# Shaping a Helical Binder to Fit a PIN-Family Toxin Component

The surface covered by this binder is built from several helices of the target and the loops that join them. Most of it is greasy, with leucine, isoleucine, phenylalanine and alanine side chains on show, but lysines and a threonine add charge and polarity, and some backbone groups are open to hydrogen bonding. The target is a putative toxin component of a toxin-antitoxin system, PIN family, from uncultured Selenomonas sp.; PIN domains are typically RNA-cutting enzymes. The binder is a small helical protein of 89 residues, and its first two helices face the target.

Structures and outcomes alike are model predictions, and experiments might show different binding effects.

Target: MLDTNILVSMIIFPNQLFLDMLAAITKHHKLVLSSYVLNELYDVVRRKFPKGQEAFKKFLAAIPYEMFVTPQDMDLGLFEIRDAMDYPVLYSAIVSKSDVLITGDKDILTVEHIDHPEILTARDFVAKFGEDAEIEKE

Starting design: MSEEEKARRRADAESNERIFNFLLAQVEFLLDILDAGDLNEEYLRNAAFALNVLVERSRKHPVSEEQYEEARRFMRRYVRVYERYKRSQ

Folding the sequences together gives this model.
Amino acid sequence: MLDTNILVSMIIFPNQLFLDMLAAITKHHKLVLSSYVLNELYDVVRRKFPKGQEAFKKFLAAIPYEMFVTPQDMDLGLFEIRDAMDYPVLYSAIVSKSDVLITGDKDILTVEHIDHPEILTARDFVAKFGEDAEIEKE
Amino acid sequence: MSEEEKARRRADAESNERIFNFLLAQVEFLLDILDAGDLNEEYLRNAAFALNVLVERSRKHPVSEEQYEEARRFMRRYVRVYERYKRSQ
């Protein structure tokens, strides 16, 4: 799963890191977006590009992703996080049983006692799953 | 060719196609917002970056004729948007 800020960067500010991240996702994983993150992304696009809503809808229709509907009735006792707005992001990754949550958010990166998903920055994800990652051999 | 090698080649081809389609969608999005009146040098450079990556990947990996023609259409569209930007300076 990806958080909203990573998605904004991938869409608007392409660079080699995000290209390498996309390659690793398509090779080893599936691109999964929560409905909570999609709604945040829509709001970001609406504010930044007031006339860009139709273009954003076309973009989403053209890329291969799976949506996970964030439950409205969340169990608020699974973990503690400083910013309440980040709770649905990590919660969705947990209950969807995602392998990885990719985020730059320090509050999410520092949540303790989460065994699954792995919570990684884009750089750490690419280091672990990129084309240059080690292939363990006998 | 072993079954393992066939499976790996299919996965690589599927991955490359997904990356190419993402890059096409990204270029289209950037050009669409530039046409909507948000002429911006940074977004032009970002569109150029994505187009250059598409060209480089199409040289290394097979793409369909439809994907190739679509990339060429976006290249021509980029030139038109860039010329409009230069005139607005």
């Amino acid at each position: 799963m990806l958080d909203t800020n990573i998605l904004v960067s991938m869409i608007i500010f392409p660079n080699q890191l995000f290209l390498d991240m996309l390659a690793a996702i398509t090779k080893h994983h599936k691109l999964v977006l929560s409905s909570y993150v999609l709604n945040e992304l829509y709001d970001v696009v609406r504010r930044k590009f007031p006339k860009g809503q139709e273009a954003f809808k076309k973009f989403l229709a053209a890329i291969p992703y799976e949506m996970f509907v964030t439950p409205q009735d969340m169990d608020l006792g699974l973990f503690e996080i400083r910013d309440a707005m980040d709770y649905p992001v990590l919660y969705s990754a947990i209950v969807s049983k995602s392998d990885v949550l990719i985020t730059g958010d320090k509050d999410i990166l520092t949540v303790e006692h989460i065994d699954h998903p792995e919570i990684l920055t884009a750089r750490d994800f690419v280091a672990k799953f990129g084309e240059d990652a080690e292939i363990e051999k006998e | 060719m072993s079954e393992e090698e066939k499976a790996r080649r299919r996965a690589d081809a599927e991955s490359n196609e997904r990356i190419f389609n993402f890059l096409l969608a990204q270029v289209e999005f950037l050009l669409d917002i530039l046409d909507a009146g948000d002429l911006n040098e940074e977004y032009l450079r970002n569109a150029a970056f994505a187009l250059n990556v598409l060209v480089e990947r199409s040289r290394k990996h097979p793409v369909s004729e439809e994907q190739y023609e679509e990339a060429r259409r976006f290249m021509r569209r980029y030139v038109r948007v860039y010329e409009r930007y230069k005139r607005s300076q």

In the starting model, helix 1 of the binder supplied most of the interface. Its Phe22 sat among the target's Met10, Leu22, Phe59 and Ile63, and its Phe29 among Ile11, Phe49, Ala55, Phe56 and Phe59. Binder residues Glu28 and Asp32 both formed salt bridges with the target's Lys58. From helix 2, the side chain of Asn46 hydrogen-bonded to the backbone of the target's Ile12, while Val53 met Leu19.

Each trial below altered the template, meaning the best design so far. A changed design became the new template only if it was predicted to bind better.

**Trial 1.** The change was p.Ile33Thr, in helix 1 of the binder. Ile33 had rested against the target's Phe49, one greasy side chain against another. The threonine version was predicted to bind worse, so the template stayed as it was. The model gave no dependable position for the new side chain, so its contacts cannot be described. A likely reason is that threonine, being smaller and more polar, is a poorer partner for an aromatic ring.

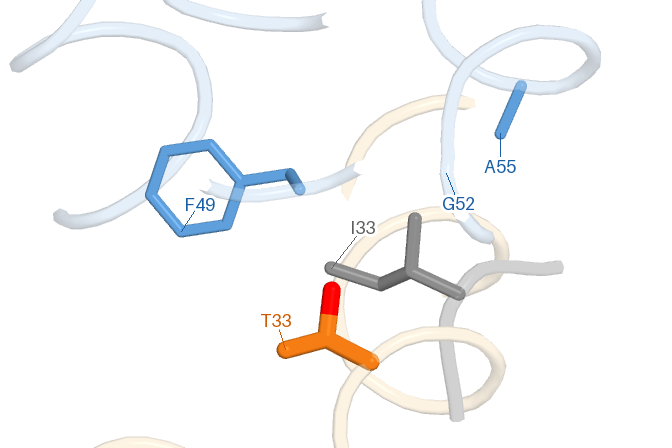
Close-up of p.Ile33Thr near the target's Phe49, Gly52 and Ala55, with the old side chain in gray, the new one in orange and the target's residues in blue. Dashes in these pictures mark polar contacts in a single prediction; some don't hold up in repeat predictions, and the text doesn't count them.

**Trial 2.** Two changes were made together, p.Ile33Tyr/p.Ala36Arg. In the template, Ile33 lay against the target's Phe49, and Ala36, one helical turn further on, only grazed Lys51. By the model, the double variant was less likely to bind, and the template was kept. The placement of both new side chains was too uncertain to read. Arginine and the target's Lys51 are both positively charged, so repulsion may have contributed, but the pair was never separated and tyrosine could equally be at fault.

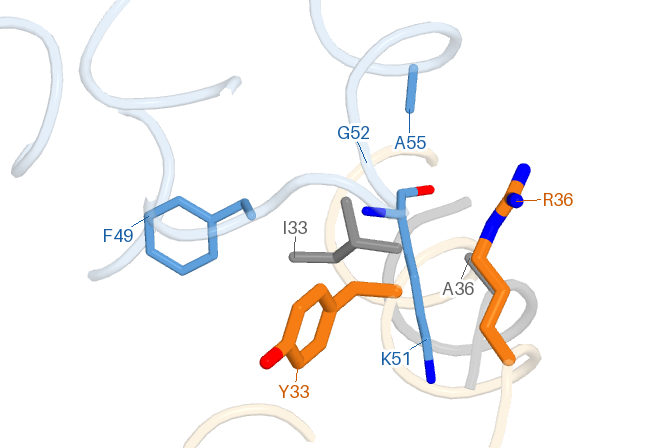
Close-up of p.Ile33Tyr/p.Ala36Arg with the target's Phe49, Lys51, Gly52 and Ala55.

**Trial 3.** Here p.Phe29Trp replaced one large aromatic residue with a larger one. Phe29 was among the most buried-looking residues of helix 1, touching the target's Ile11, Phe49, Ala55, Phe56 and Phe59. The variant was predicted to bind far worse, and the template did not change. No trustworthy arrangement of the tryptophan emerged. Its extra bulk probably did not fit a site already filled by phenylalanine.

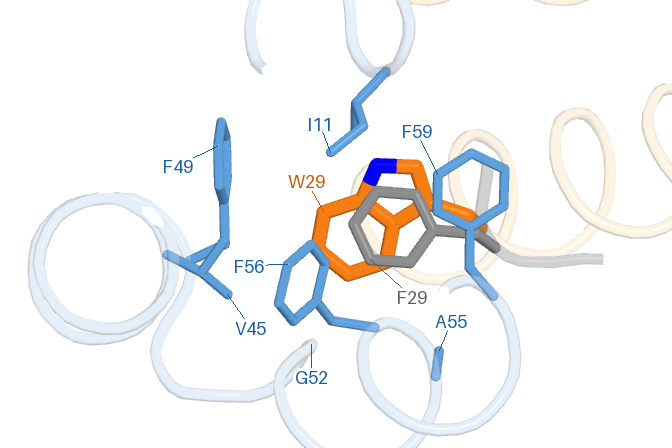
Close-up of p.Phe29Trp among the target's Ile11, Val45, Phe49, Gly52, Ala55, Phe56 and Phe59.

**Trial 4.** The next pair was p.Leu30Ile/p.Asp32Ile. Leu30 had made only slight contact with the target's Ile11 and Ile12, whereas Asp32 touched Ala55 and formed a salt bridge with Lys58. Predicted binding was worse with both changes in place, and the template carried on unaltered. The new contacts could not be resolved with any certainty. Isoleucine has no charge to offer Lys58, which may explain part of the loss, though the share due to position 30 is unknown.

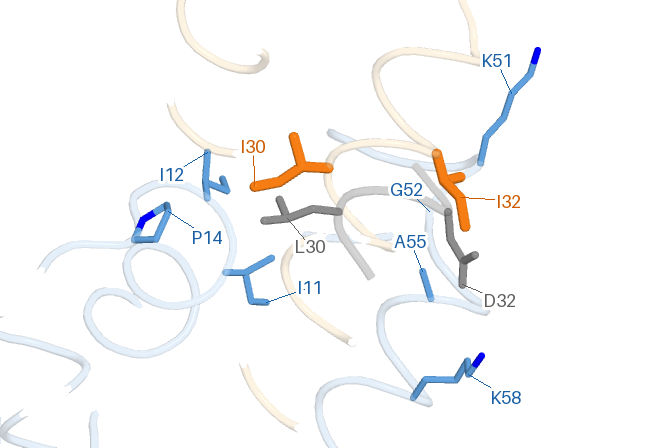
Close-up of p.Leu30Ile/p.Asp32Ile with the target's Ile11, Ile12, Pro14, Lys51, Gly52, Ala55 and Lys58.

**Trial 5.** Three changes were combined, p.Ser15Asn/p.Phe29Val/p.Asn46Tyr. Ser15 had a hydrogen bond with the target's Thr26, Phe29 filled the greasy site described in trial 3, and the side chain of Asn46 hydrogen-bonded to the backbone of Ile12 while resting on Pro14. The model expected the triple variant to bind worse than the template, which was retained. Again the variant's interface was too poorly defined to interpret. Valine is much smaller than phenylalanine and may have left that site underfilled, but any of the three changes could have done the harm.

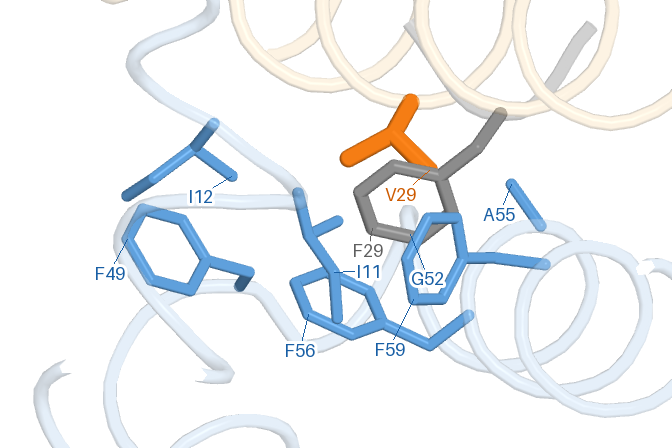
Close-up of p.Phe29Val with the target's Ile11, Ile12, Phe49, Gly52, Ala55, Phe56 and Phe59.

**Trial 6.** This trial tested p.Gln26Arg/p.Ile33Leu. The side chain of Gln26 had hydrogen-bonded to the backbone of the target's Met10 and Ile11 and touched Pro14; Ile33 met Phe49. Predicted binding was about the same, so the template stood. Arg26 kept the hydrogen bond to the backbone of Met10 and lay against Ile11 and Pro14, while Leu33 reached Gly52 as well as Phe49. Ser15 no longer pressed on Thr26. The new contacts may simply have balanced those lost.

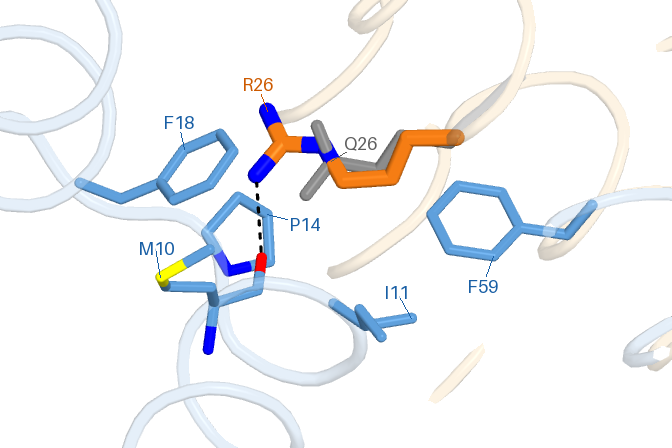
Close-up of p.Gln26Arg with the target's Met10, Ile11, Pro14, Phe18 and Phe59.

**Trial 7.** A single change, p.Phe22Tyr, was made in the middle of helix 1. Phe22 had contacted the target's Met10, Leu22, Phe59 and Ile63. The tyrosine variant was predicted to bind better and became the new template. Tyr22 held all those contacts and added Leu19. Nearby, Ala25 now met Lys58, Gln26 met Phe59 and Glu28 met Ala55, while Ser15 and Arg18 let go of Thr26. Tyrosine keeps the aromatic ring and adds a polar hydroxyl, which probably suits a site that is greasy but not wholly nonpolar.

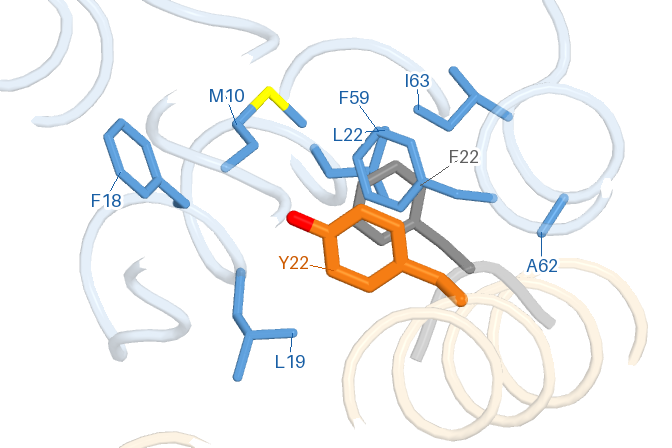
Close-up of p.Phe22Tyr with the target's Met10, Phe18, Leu19, Leu22, Phe59, Ala62 and Ile63.

**Trial 8.** Working from the Tyr22 template, p.Leu30Phe/p.Val53Leu enlarged one side chain on each helix. Leu30 had been touching the target's Ile12 and Pro14, and Val53 had been touching Leu19. The result was level with the template, which remained in use. Phe30 met Phe13, Pro14 and Phe49, and Leu53 moved its contact to Pro14. Ser15 regained its hydrogen bond with Thr26, but Tyr22 lost Met10, and Ala25 and Glu28 lost their newer contacts. Gains in one place were apparently offset in another.

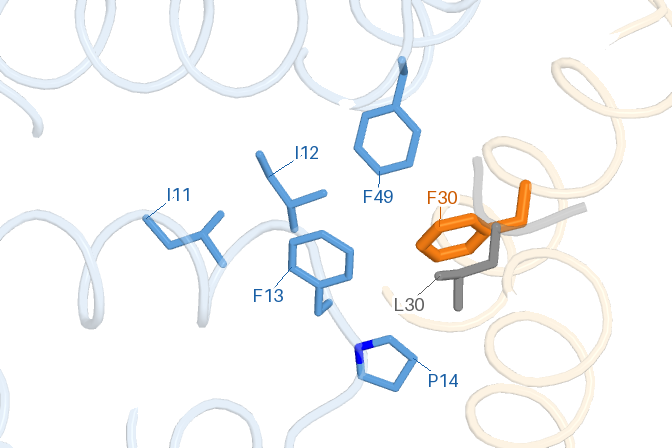
Close-up of p.Leu30Phe with the target's Ile11, Ile12, Phe13, Pro14 and Phe49.

**Trial 9.** The changes were p.Ser15Tyr/p.Glu28Leu. Ser15 was just brushing the target's Thr26, while Glu28 touched Ala55 and Lys58 and formed a salt bridge with that lysine. No real difference in predicted binding appeared, and the template was not replaced. Tyr15 spread over Ala23 and Thr26; Leu28 still touched Ala55 and Lys58 but could not form the salt bridge. The larger contact at position 15 may have made up for the lost charge pairing.

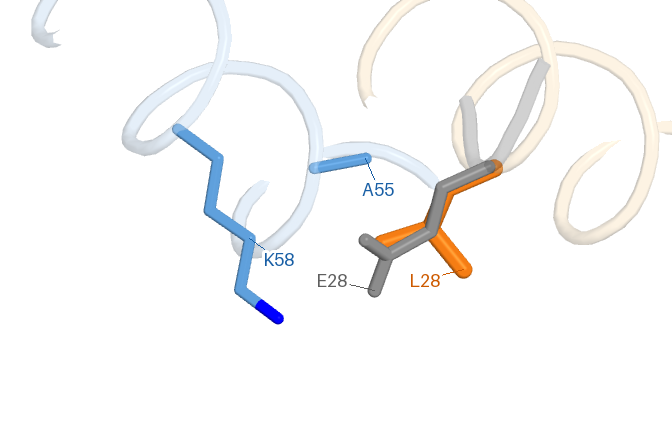
Close-up of p.Glu28Leu with the target's Ala55 and Lys58.

**Trial 10.** Three changes near the start of helix 1 came together, p.Ala11Arg/p.Glu14Arg/p.Arg18Ile. Ala11 and Glu14 had no lasting contact with the target, and Arg18 lay against Pro64. By the model, this variant was more likely to bind, and it became the new template. The side chain of Arg11 hydrogen-bonded to the backbone of Lys27, Arg14 came only marginally near Thr26 and Pro64, and Ile18 touched both of those residues. The unchanged Asp12 gained a salt bridge with Lys27, and Ser15 a hydrogen bond with Thr26. Nonpolar isoleucine is a natural match for proline, but the trial cannot divide the credit among the three.

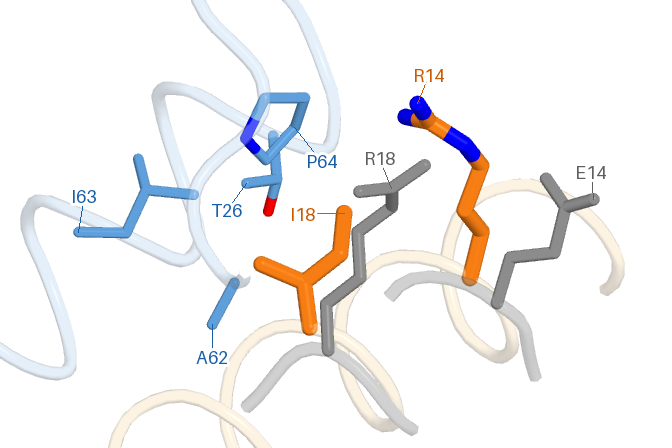
Close-up of p.Glu14Arg/p.Arg18Ile with the target's Thr26, Ala62, Ile63 and Pro64.

**Trial 11.** Position 22 was revisited in p.Tyr22Leu/p.Ile33Val. The side chain of Tyr22 was now hydrogen-bonded to the backbone of the target's Met10 and touched Met10, Leu19, Leu22, Phe59 and Ile63; Ile33 met Phe49. The pair was predicted to bind about as well as the template, which was kept. Leu22 gave up the hydrogen bond and its contacts with Met10 and Leu19 but touched Ala62, and Val33 stayed on Phe49. Both replacements are greasy, which may be why the site tolerated them.

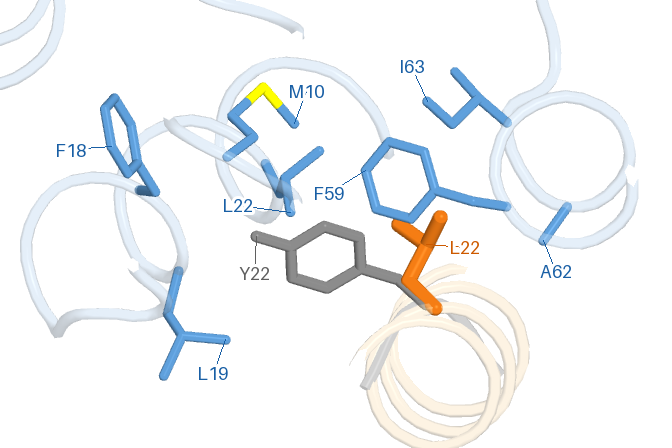
Close-up of p.Tyr22Leu with the target's Met10, Phe18, Leu19, Leu22, Phe59, Ala62 and Ile63.

**Trial 12.** This pair, p.Ile33Leu/p.Val53Leu, joined two changes that had each appeared earlier with other partners. Ile33 rested on the target's Phe49, and Val53 was barely in reach of Leu19. Together they were predicted to bind better, and the double variant became the new template. Leu33 touched Lys51 as well as Phe49, and Leu53 settled against Pro14 and Leu19. On helix 2, Tyr43 lost Ile12 and the binder's Phe49 lost Asn15. Greater greasy contact is a plausible cause, with the two contributions unseparated.

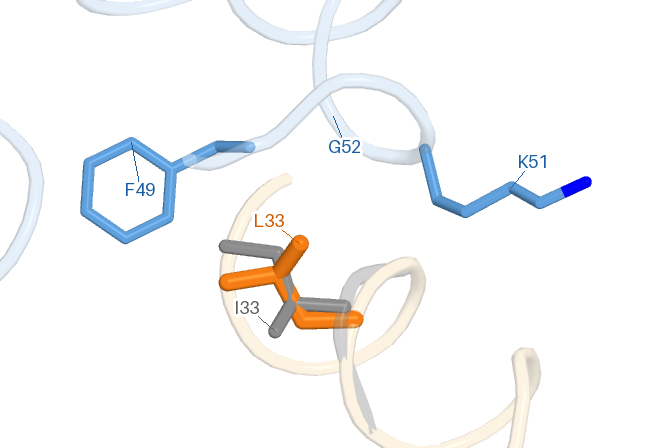
Close-up of p.Ile33Leu with the target's Phe49, Lys51 and Gly52.

**Trial 13.** Three positions changed in p.Ala25Ile/p.Asp32Asn/p.Phe49Ile. Ala25 touched the target's Lys58 and Phe59, Asp32 had only weak contact with Lys51 and Ala55, and the binder's Phe49 lay on Pro14. Predicted binding held steady, and so did the template. Ile25 added Ala55, Asn32 behaved much like Asp32, and Ile49 stayed on Pro14. With contacts so well preserved, a neutral result is unsurprising.

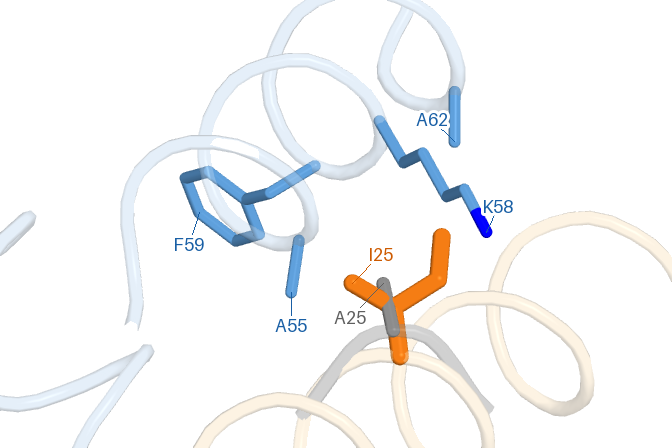
Close-up of p.Ala25Ile with the target's Ala55, Lys58, Phe59 and Ala62.

**Trial 14.** One change, p.Ile19Pro, was placed within helix 1. Ile19 had sat against the target's Leu22 and Ala23. The proline variant was predicted to bind far worse, leaving the template in place. Pro19 kept Ala23 but lost Leu22; Asp12 lost its salt bridge with Lys27, and Ser15 its hydrogen bond with Thr26. Asp32 did regain a salt bridge with Lys58. Proline disrupts helices, and that is the likeliest source of so large a drop.

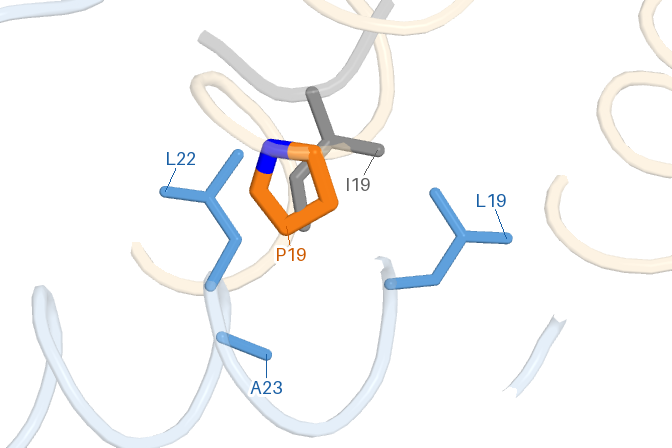
Close-up of p.Ile19Pro with the target's Leu19, Leu22 and Ala23.

**Trial 15.** Next, p.Ala25Ile was tried alone. Ala25 was in contact with the target's Lys58 and Phe59. The model saw next to no change in binding, and the template was left alone. Ile25 touched the same two residues, and Leu53 additionally met Asn15. The bigger side chain apparently found little new surface to use.

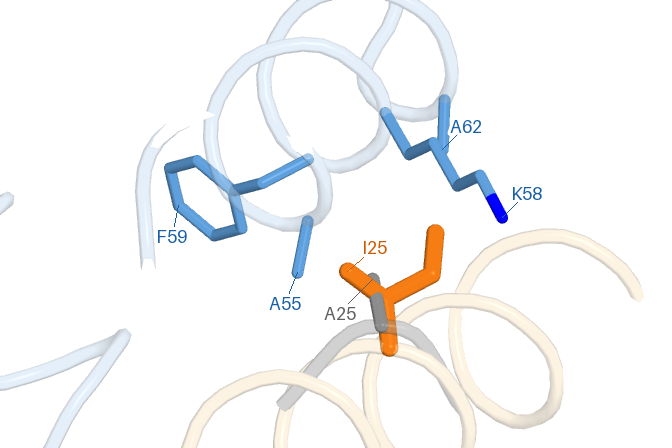
Close-up of p.Ala25Ile with the target's Ala55, Lys58, Phe59 and Ala62.

**Trial 16.** The change p.Asn52Gly fell in helix 2, where Asn52 had no lasting contact with the target. Predicted binding was essentially unchanged, and the template stayed. Gly52 made no lasting contact either, which fits a position outside the interface.

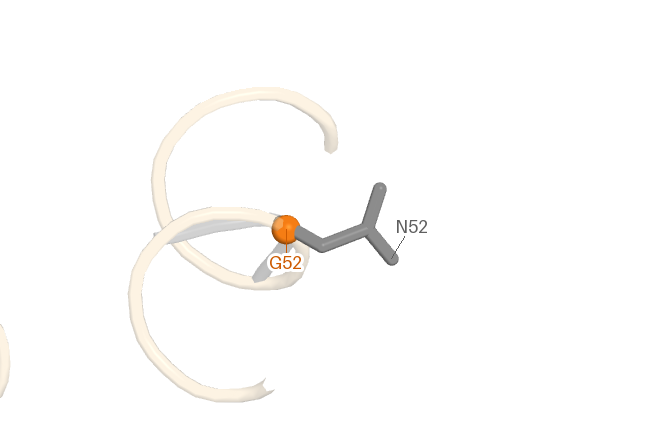
Close-up of p.Asn52Gly, with no target residue close enough to be drawn.

**Trial 17.** The pair p.Leu30Phe/p.Asp32Asn returned to two familiar positions. Leu30 only skimmed the target's Ile12, and Asp32 was similarly light on Lys51 and Ala55. The variant was predicted to bind worse, and the template was kept. Yet Phe30 now lay firmly on Ile12 and Asn32 on Ala55, while Gln26 lost Ile11, Glu28 lost Ala55 and Phe29 lost Gly52. These mixed contacts do not clearly explain the decline.

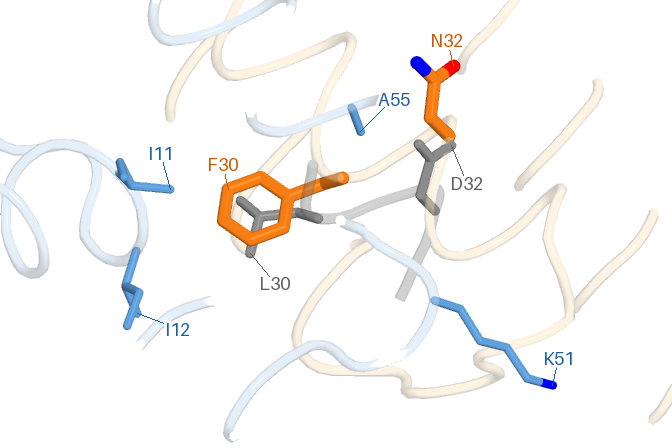
Close-up of p.Leu30Phe/p.Asp32Asn with the target's Ile11, Ile12, Lys51 and Ala55.

The best design overall was therefore the template set in trial 12. It carries p.Ala11Arg/p.Glu14Arg/p.Arg18Ile/p.Phe22Tyr/p.Ile33Leu/p.Val53Leu and is predicted to bind far better than the starting design.

Final design: MSEEEKARRRRDARSNEIIFNYLLAQVEFLLDLLDAGDLNEEYLRNAAFALNLLVERSRKHPVSEEQYEEARRFMRRYVRVYERYKRSQ

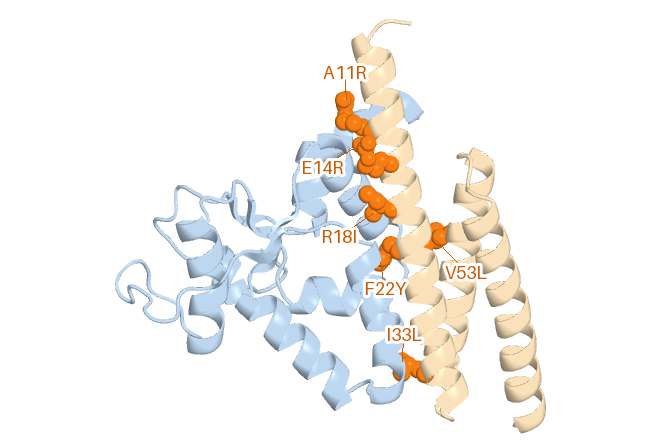
The whole final complex, with the target in pale blue, the binder in pale orange and the side chains that differ from the start as orange spheres.

**What this target wants from a binder**

The predictions favor a continuous helix 1 that presents greasy side chains to the target, with polar groups where they can be paired. Position 29 wants phenylalanine: tryptophan alone was far worse, and valine belonged to a triple that was worse. Position 22 favors tyrosine over phenylalanine, although leucine was neutral alongside Val33. Position 19 suits isoleucine, and proline should be avoided there.

At position 33, a greasy aliphatic side chain is the safer choice. Threonine was worse alone and tyrosine was worse beside Arg36, while leucine was neutral in one pair and part of an improvement in another. Leucine at position 53 has the same mixed but encouraging history.

Near the target's Thr26, Lys27 and Pro64, the combination of Arg11, Arg14 and Ile18 is favored as a set. Polar Gln26 and Asn46 hydrogen-bond to exposed backbone and are sensible to keep, though Arg26 was tolerated in a pair. Glu28 pairs with Lys58, but its loss was neutral when Tyr15 came with it.

Positions 30 and 32 call for caution: changing both together was worse twice, yet Phe30 and Asn32 were each neutral in other combinations. Position 25 accepts alanine or isoleucine, and position 52 appears free to vary. More contact alone did not guarantee better predicted binding; fit, charge and an intact helix mattered too.